Student: The target is a YopX protein domain-containing protein: MIKFRAWNKENESYLYDVQDTYDTNESCFGDFLLDNERYAVEQFTGLTDVNGKDIYEGDIVQYSDQFYEHSMGGVTDLETEYIGIVIKSNWSLGILINRISHTDAHINHYNAKEFVPFCEFDDPESDVLLKGNVHENPELLEEG

The starting binder is a nanobody, numbered sequentially along its chain: EVQLVESGGGLVQAGGSLRLSCVASGITNGLNYMAWYRQPPGNERDWVATIALDVTLYADSVKGRFTVSRDNAKNTLYLQMNSLEPEDTATYYCWDYQNSIWGQGTLVTVSS

This is the structural model for those sequences.
């Protein structure tokens, strides 16, 4: 499904489904795309988070990476939690890793500031939790 | 095709300031997801700062001293570097996450 939202920088609020915007008087979807001083247009990823919430470009998400580590003592169930921003890179949507927020592992699959496209995840809708977005919740990206 | 060209590097004394520019050509939808990296002599490339939509992020070593910004009308990414230290000596590169392309780099030398 192709759909978009627009952050209105003047009103500090979102407008959803702006691809359907039609105003026989003055406005259409193109007006959102062309007015970069007023709007930031963000694409739906096609995915929902673990709670069924739509994930858009510009969202801040937590990704939980669970895996097993084999040793002489057996198999250890490990988890690494990442915080990142959903961005578009080479026409692929994915997560720009901001930081590791928790890890049990010695070696993690991803590093901070790495871009990981959603197609590299086996089941992203089971492991991604929507935390907020870059406009309303920028503090989530600070290491505080 | 996207090309990134950095400029503004040079020799500066510790405590000084420089502003780097990264001019993009062939950009398809503005400079939404950009970063600055640096490569100290004989070392690997280290992340410095990222600008993603309206959010700016900084490495701990530069936080409070460096500011990333952009001017979409000029297709230019900036890095304002204040309170420079000799440890900031490096070749600085801009990076475009959206197109996965590096600039050529601009050398910054901070003398003590």
């Amino acid at each position: 499904m192709i759909k978009f939202r627009a952050w209105n920088k003047e009103n500090e609020s979102y407008l959803y489904d702006v691809q359907d915007t039609y105003d026989t008087n003055e406005s259409c979807f193109g007006d959102f795309l062309l007015d970069n001083e007023r709007y930031a247009v963000e694409q739906f990823t096609g995915l929902t988070d673990v709670n069924g919430k739509d994930i858009y470009e510009g969202d801040i998400v937590q990704y939980s990476d669970q895996f097993y580590e084999h040793s002489m003592g057996g198999v250890t169930d490990l988890e690494t939690e990442y915080i990142g921003i959903v961005i578009k890179s080479n026409w692929s949507l994915g997560i720009l890793i901001n930081r590791i927020s928790h890890t049990d592992a010695h070696i993690n699959h991803y590093n901070a500031k790495e871009f990981v496209p959603f197609c590299e995840f086996d089941d992203p809708e089971s492991d991604v939790l929507l935390k907020g977005n870059v406009h309303e919740n920028p503090e989530l990206l600070e290491e505080g | 095709e996207v090309q990134l060209v950095e400029s503004g590097g040079g020799l500066v004394q510790a405590g000084g300031s420089l502003r780097l520019s990264c001019v993009a050509s062939g950009i398809t939808n503005g400079l939404n997801y950009m970063a600055w990296y640096r490569q100290p002599p004989g070392n690997e490339r280290d992340w410095v700062a990222t600008i993603a939509l309206d959010v700016t992020l900084y490495a701990d070593s530069v936080k409070g001293r460096f500011t990333v910004s952009r001017d979409n009308a000029k297709n230019t990414l900036y890095l304002q570097m204040n309170s420079l230290e000799p440890e900031d000596t490096a070749t600085y590169y801009c990076w475009d996450y959206q197109n996965s392309i590096w600039g050529q780099g601009t050398l910054v030398t901070v003398s003590s």

Where do they meet?

Tutor: The target offers hydrophobic side chains (I87, L96, V134, L141) among polar ones (E57, S89, N90, H135). The binder's CDR1 loop lies against E57 and I87, CDR2 against V134, H135 and L141, and CDR3 along I87, S89, N90 and L96. All structures and effects here come from comparing predicted interfaces, not from measurement. Each candidate is compared with the template, the best design so far.

Student: What does D to S at position 54 do? This CDR2 aspartate rests against target H135 and hydrogen-bonds to it.

Tutor: It is expected to enhance affinity, and becomes the template. Serine keeps the hydrogen bond without the packing, so a small, uncharged partner may suit H135 better.

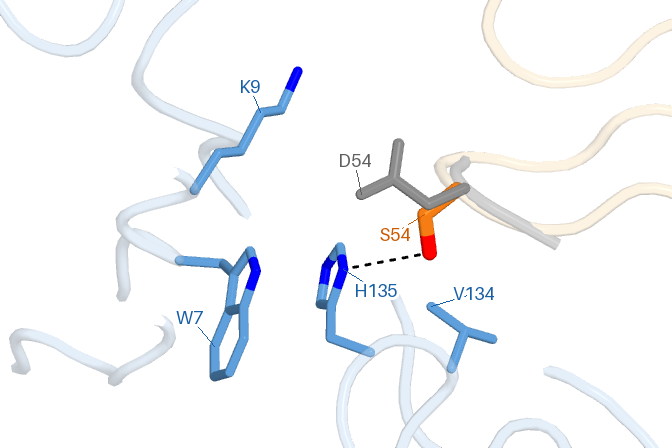
D to S at position 54, with the old side chain gray, the new one orange, and target W7, K9, V134 and H135 blue. Throughout, dashed lines are the polar contacts of just the one model drawn; the discussion ignores those that don't recur across predictions.

Student: What about L to P at position 57 with Y to G at position 97? The CDR2 leucine touches target L141; the CDR3 tyrosine covers I87 and L96, its backbone bonding to S89.

Tutor: Computed binding goes down sharply, and no reliable pose emerges. Glycine probably leaves the hydrophobic patch bare, though proline may share the blame.

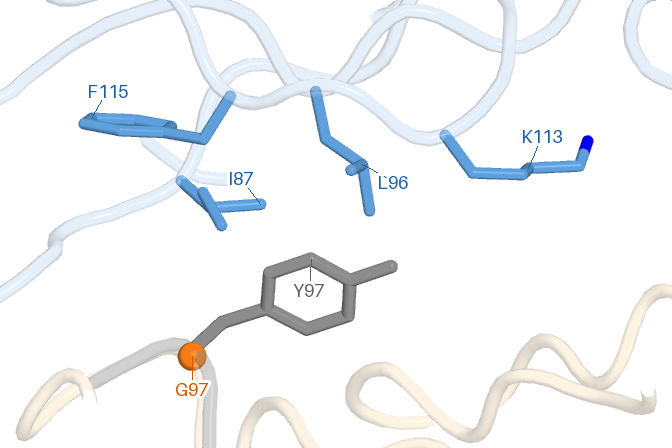
Y to G at position 97, overlaid on the earlier pose beside target I87, L96, K113 and F115.

Student: And V to I at position 55, where CDR2 meets target V134 and L141?

Tutor: The calculation disfavors it. Isoleucine keeps both contacts and reaches target P138, while binder Y33 gains target K88. These added contacts don't explain the decline.

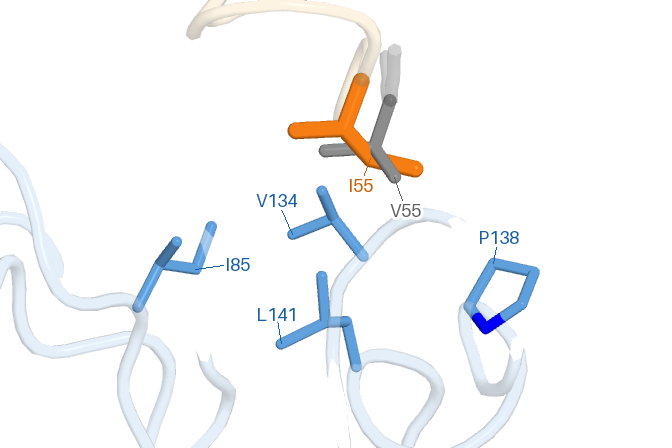
V to I at position 55, near target I85, V134, P138 and L141.

Student: Take L to I at position 53 with Y to D at position 97. The CDR2 leucine touches target V134, the tyrosine I87, S89 and L96.

Tutor: The pair is predicted to be very damaging, and the binder cannot be placed with confidence. A charge against hydrophobic residues is a plausible cause, but neither swap is isolated.

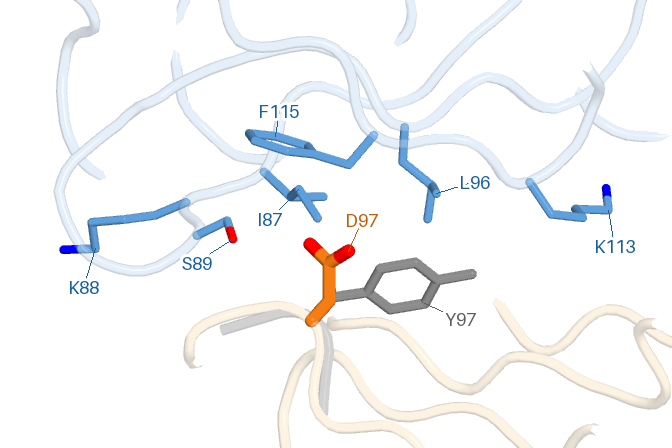
Y to D at position 97, overlaid on the earlier pose near target I87, S89 and L96.

Student: How about L to T at position 53, beside target V134, with Q to N at position 98, whose CDR3 backbone pairs with that of target N90?

Tutor: This candidate is expected to reduce affinity. Threonine touches target V134 and H135; asparagine keeps the pairing and bonds to target K88's backbone. Binder R70 also nears target K9, so repulsion or lost hydrophobicity may outweigh the gains.

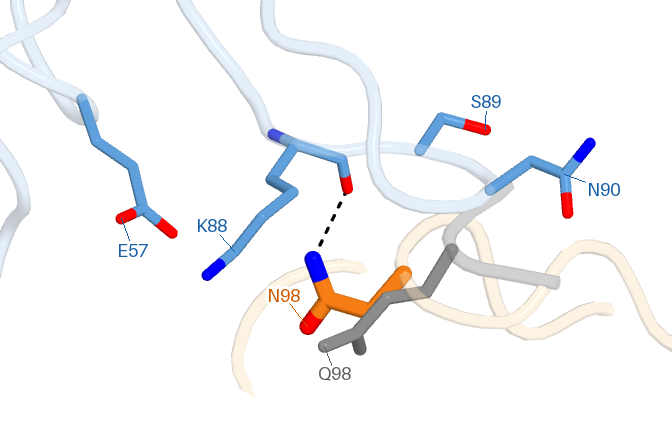
Q to N at position 98, with target E57, K88, S89 and N90.

Student: What of L to F at position 53 with N to S at position 99? The leucine rests on target V134, and the CDR3 asparagine only grazes N90.

Tutor: Computed binding goes up, and both swaps enter the template. Phenylalanine spreads across target A40, E42, G58, V134 and H135, while serine just brushes N90 and W91. Binder Y33 gains packing and a hydrogen bond at target K88, and binder V55 reaches P138, although binder S54, L57 and S100 lose contacts. The ring's broader coverage is the likeliest reason, but this pair alone cannot establish that.

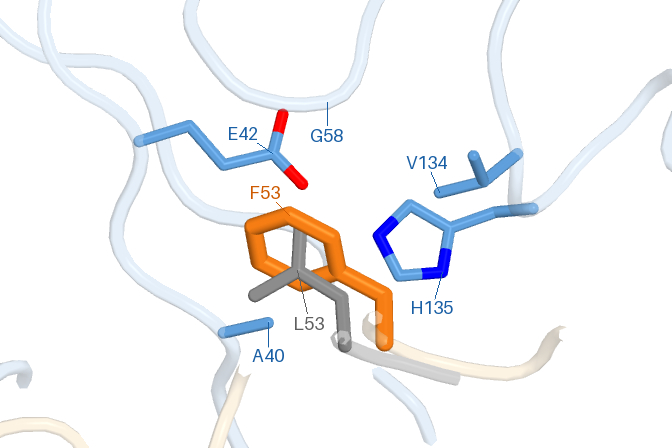
L to F at position 53, among target A40, E42, G58, V134 and H135.

Student: And Y to D at position 33? This CDR1 tyrosine lies against target E57, I87 and K88, hydrogen-bonding to E57 and the K88 backbone.

Tutor: It is predicted to be neutral, so the template stays. Aspartate scarcely reaches target I87 and K88, and other contacts shift. The contacts don't explain why losing so much costs so little.

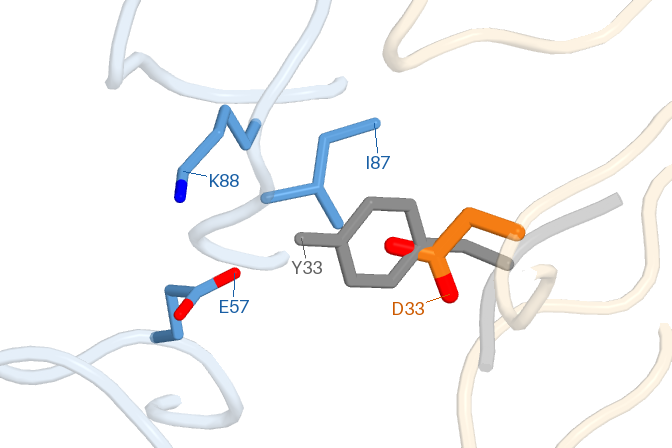
Y to D at position 33, facing target E57, I87 and K88.

Student: Suppose G to Y at position 30 accompanies Y to F at position 33. The CDR1 glycine skims target N36; the tyrosine holds E57, I87 and K88.

Tutor: That is strongly disfavored by the calculation. The new tyrosine meets target L33, while phenylalanine touches E57 and I87 without either hydrogen bond. The missing hydroxyl may matter, though position 30 could contribute.

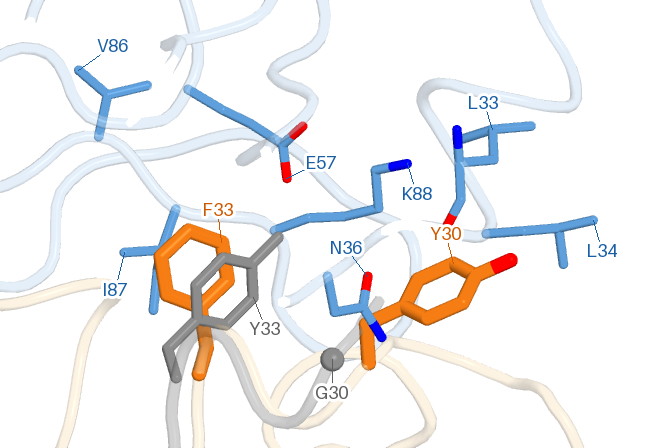
G to Y at position 30 and Y to F at position 33, near target L33, N36, E57, I87 and K88.

Student: What about F to L at position 53, where the ring spans target A40, E42, G58, V134 and H135?

Tutor: Computed binding goes down. Leucine reaches only V134, and binder Y33 and S100 lose bonds to the target's backbone. Since binder S99 remains, this isolates a benefit from phenylalanine, probably its wider reach.

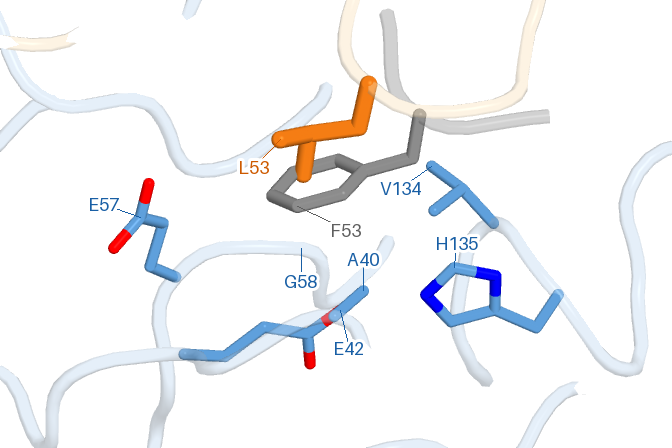
F to L at position 53, among target A40, E42, G58, V134 and H135.

Student: And Y to W at position 33, against target E57, I87 and K88?

Tutor: It is predicted to be severely deleterious, leaving no trustworthy pose. The larger ring may not fit, and it lacks tyrosine's hydroxyl.

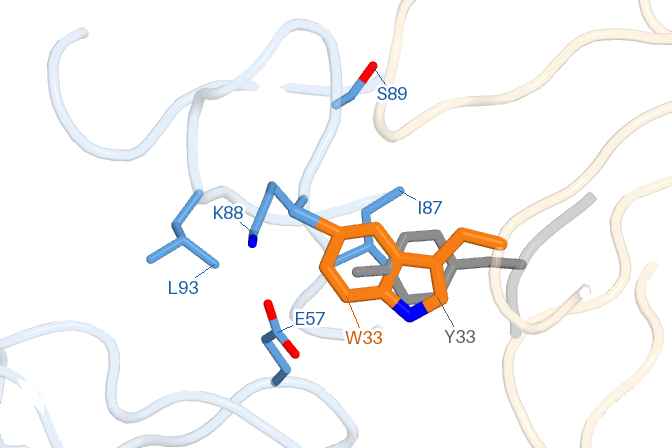
Y to W at position 33, with target E57, I87, K88, S89 and L93.

Student: Consider T to I at position 28 with Q to L at position 98. The CDR1 threonine hardly meets target L33; the glutamine leans on K88 and W91 and pairs backbones with N90 and W91.

Tutor: Together they are expected to reduce affinity greatly, and the binder's placement becomes uncertain. Leucine may suit that largely polar stretch poorly, but the two effects cannot be separated.

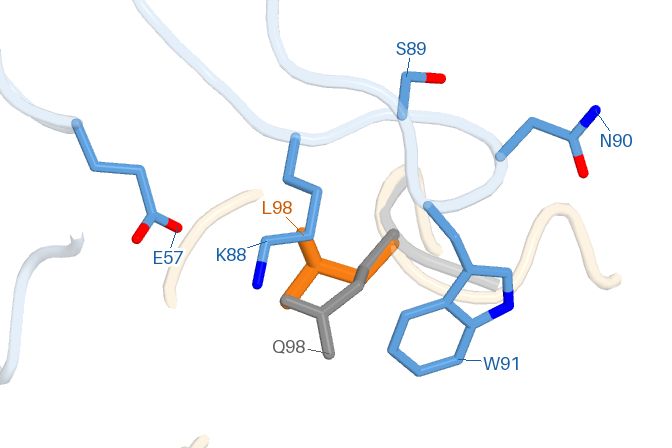
Q to L at position 98, overlaid on the earlier pose near target K88, N90 and W91.

Student: What follows from A to P at position 52 with Y to F at position 97? The CDR2 alanine brushes target I85; the tyrosine covers I87 and L96, its backbone bonding to S89 and N90.

Tutor: Computed binding goes down steeply. Proline sits against target I85 and phenylalanine keeps tyrosine's contacts, yet binder S54 and V55 lose their holds on target V134, and binder Y33 its bond to K88. Proline may distort CDR2, though the lost hydroxyl could also count.

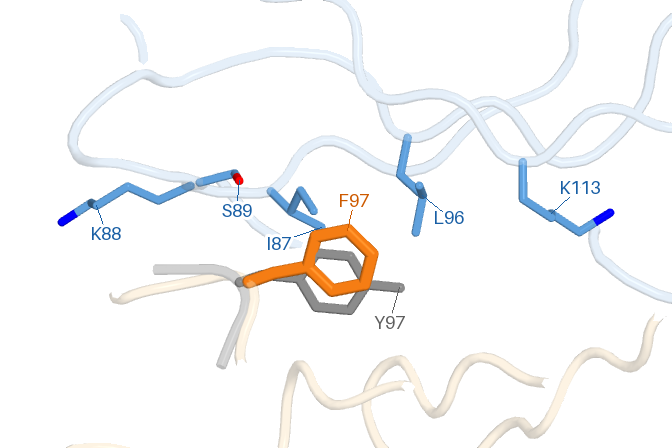
Y to F at position 97, beside target I87, S89 and L96.

Student: And L to P at position 57 alone? That leucine now touches target N98.

Tutor: It is predicted to be damaging. Proline meets target A112 instead. Despite some gains elsewhere, binder F53 loses target A40 and E42, and binder V55 loses V134, suggesting that CDR2 shifts.

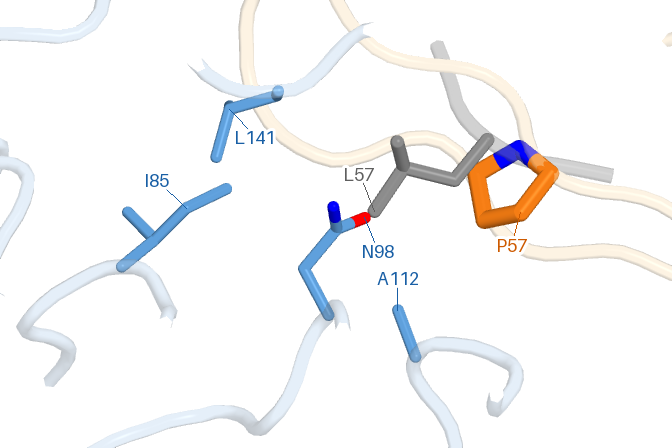
L to P at position 57, near target I85, N98, A112 and L141.

Student: What about S to P at position 100? This CDR3 serine touches target N90 and bonds to its backbone.

Tutor: The swap is predicted to be advantageous and joins the template. Proline stays against N90 without that bond, and binder Y97 and Q98 each lose a backbone bond. Contacts don't explain the gain; perhaps proline stiffens the loop in a useful shape.

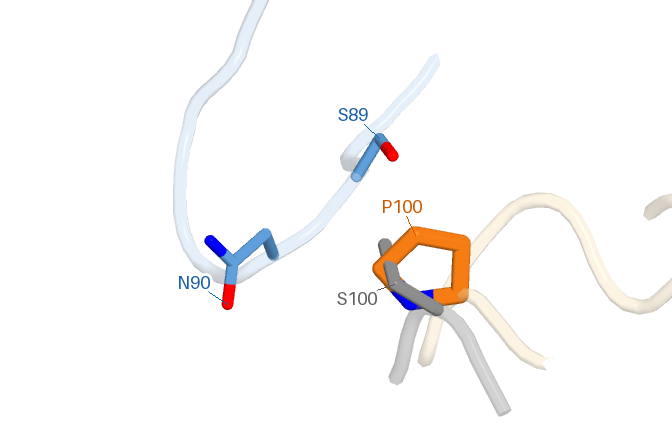
S to P at position 100, beside target S89 and N90.

Student: And Y to F at position 33 alone? The tyrosine still touches target I87 and bonds to E57 and K88.

Tutor: The calculation strongly disfavors it. Phenylalanine retains only I87, and binder F53 and S54 lose contacts too. Since aspartate is tolerated in the earlier template, the hydrogen bonds cannot be the whole story; perhaps a ring without a polar tip sits badly beside target E57.

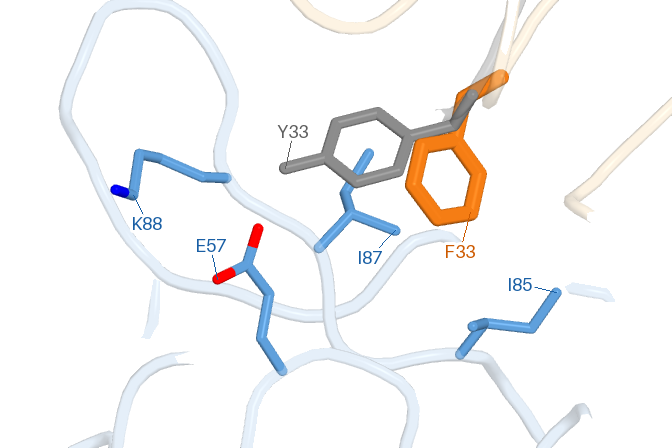
Y to F at position 33, facing target E57, I85, I87 and K88.

Student: Which design comes out best overall?

Tutor: The one carrying L to F at position 53, D to S at position 54, N to S at position 99 and S to P at position 100. Its computed binding is far better than the starting design's, and its interface is confidently predicted: EVQLVESGGGLVQAGGSLRLSCVASGITNGLNYMAWYRQPPGNERDWVATIAFSVTLYADSVKGRFTVSRDNAKNTLYLQMNSLEPEDTATYYCWDYQSPIWGQGTLVTVSS

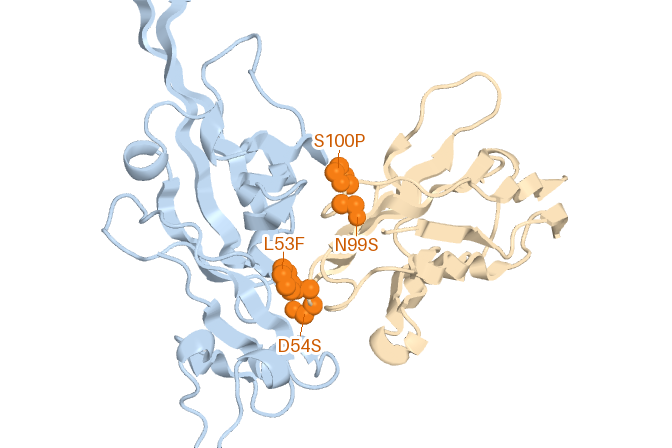
The final complex, with the target pale blue, the binder pale orange and the changed side chains as orange spheres.

Student: So what does this target want from a binder?

Tutor: In CDR2, the predictions favor an aromatic ring at position 53, reaching from target V134 to A40 and E42, a small neutral hydrogen-bonding residue at 54 beside target H135, and valine over isoleucine at 55. In CDR3, they favor proline at 100 and keeping Y97 over target I87 and L96, with Q98 along target N90, although 97 and 98 change only in paired swaps. Position 33 suits tyrosine and tolerates aspartate.

They argue against phenylalanine or tryptophan at 33, proline at 57, and possibly proline at 52. Extra contacts alone do not guarantee better predicted binding.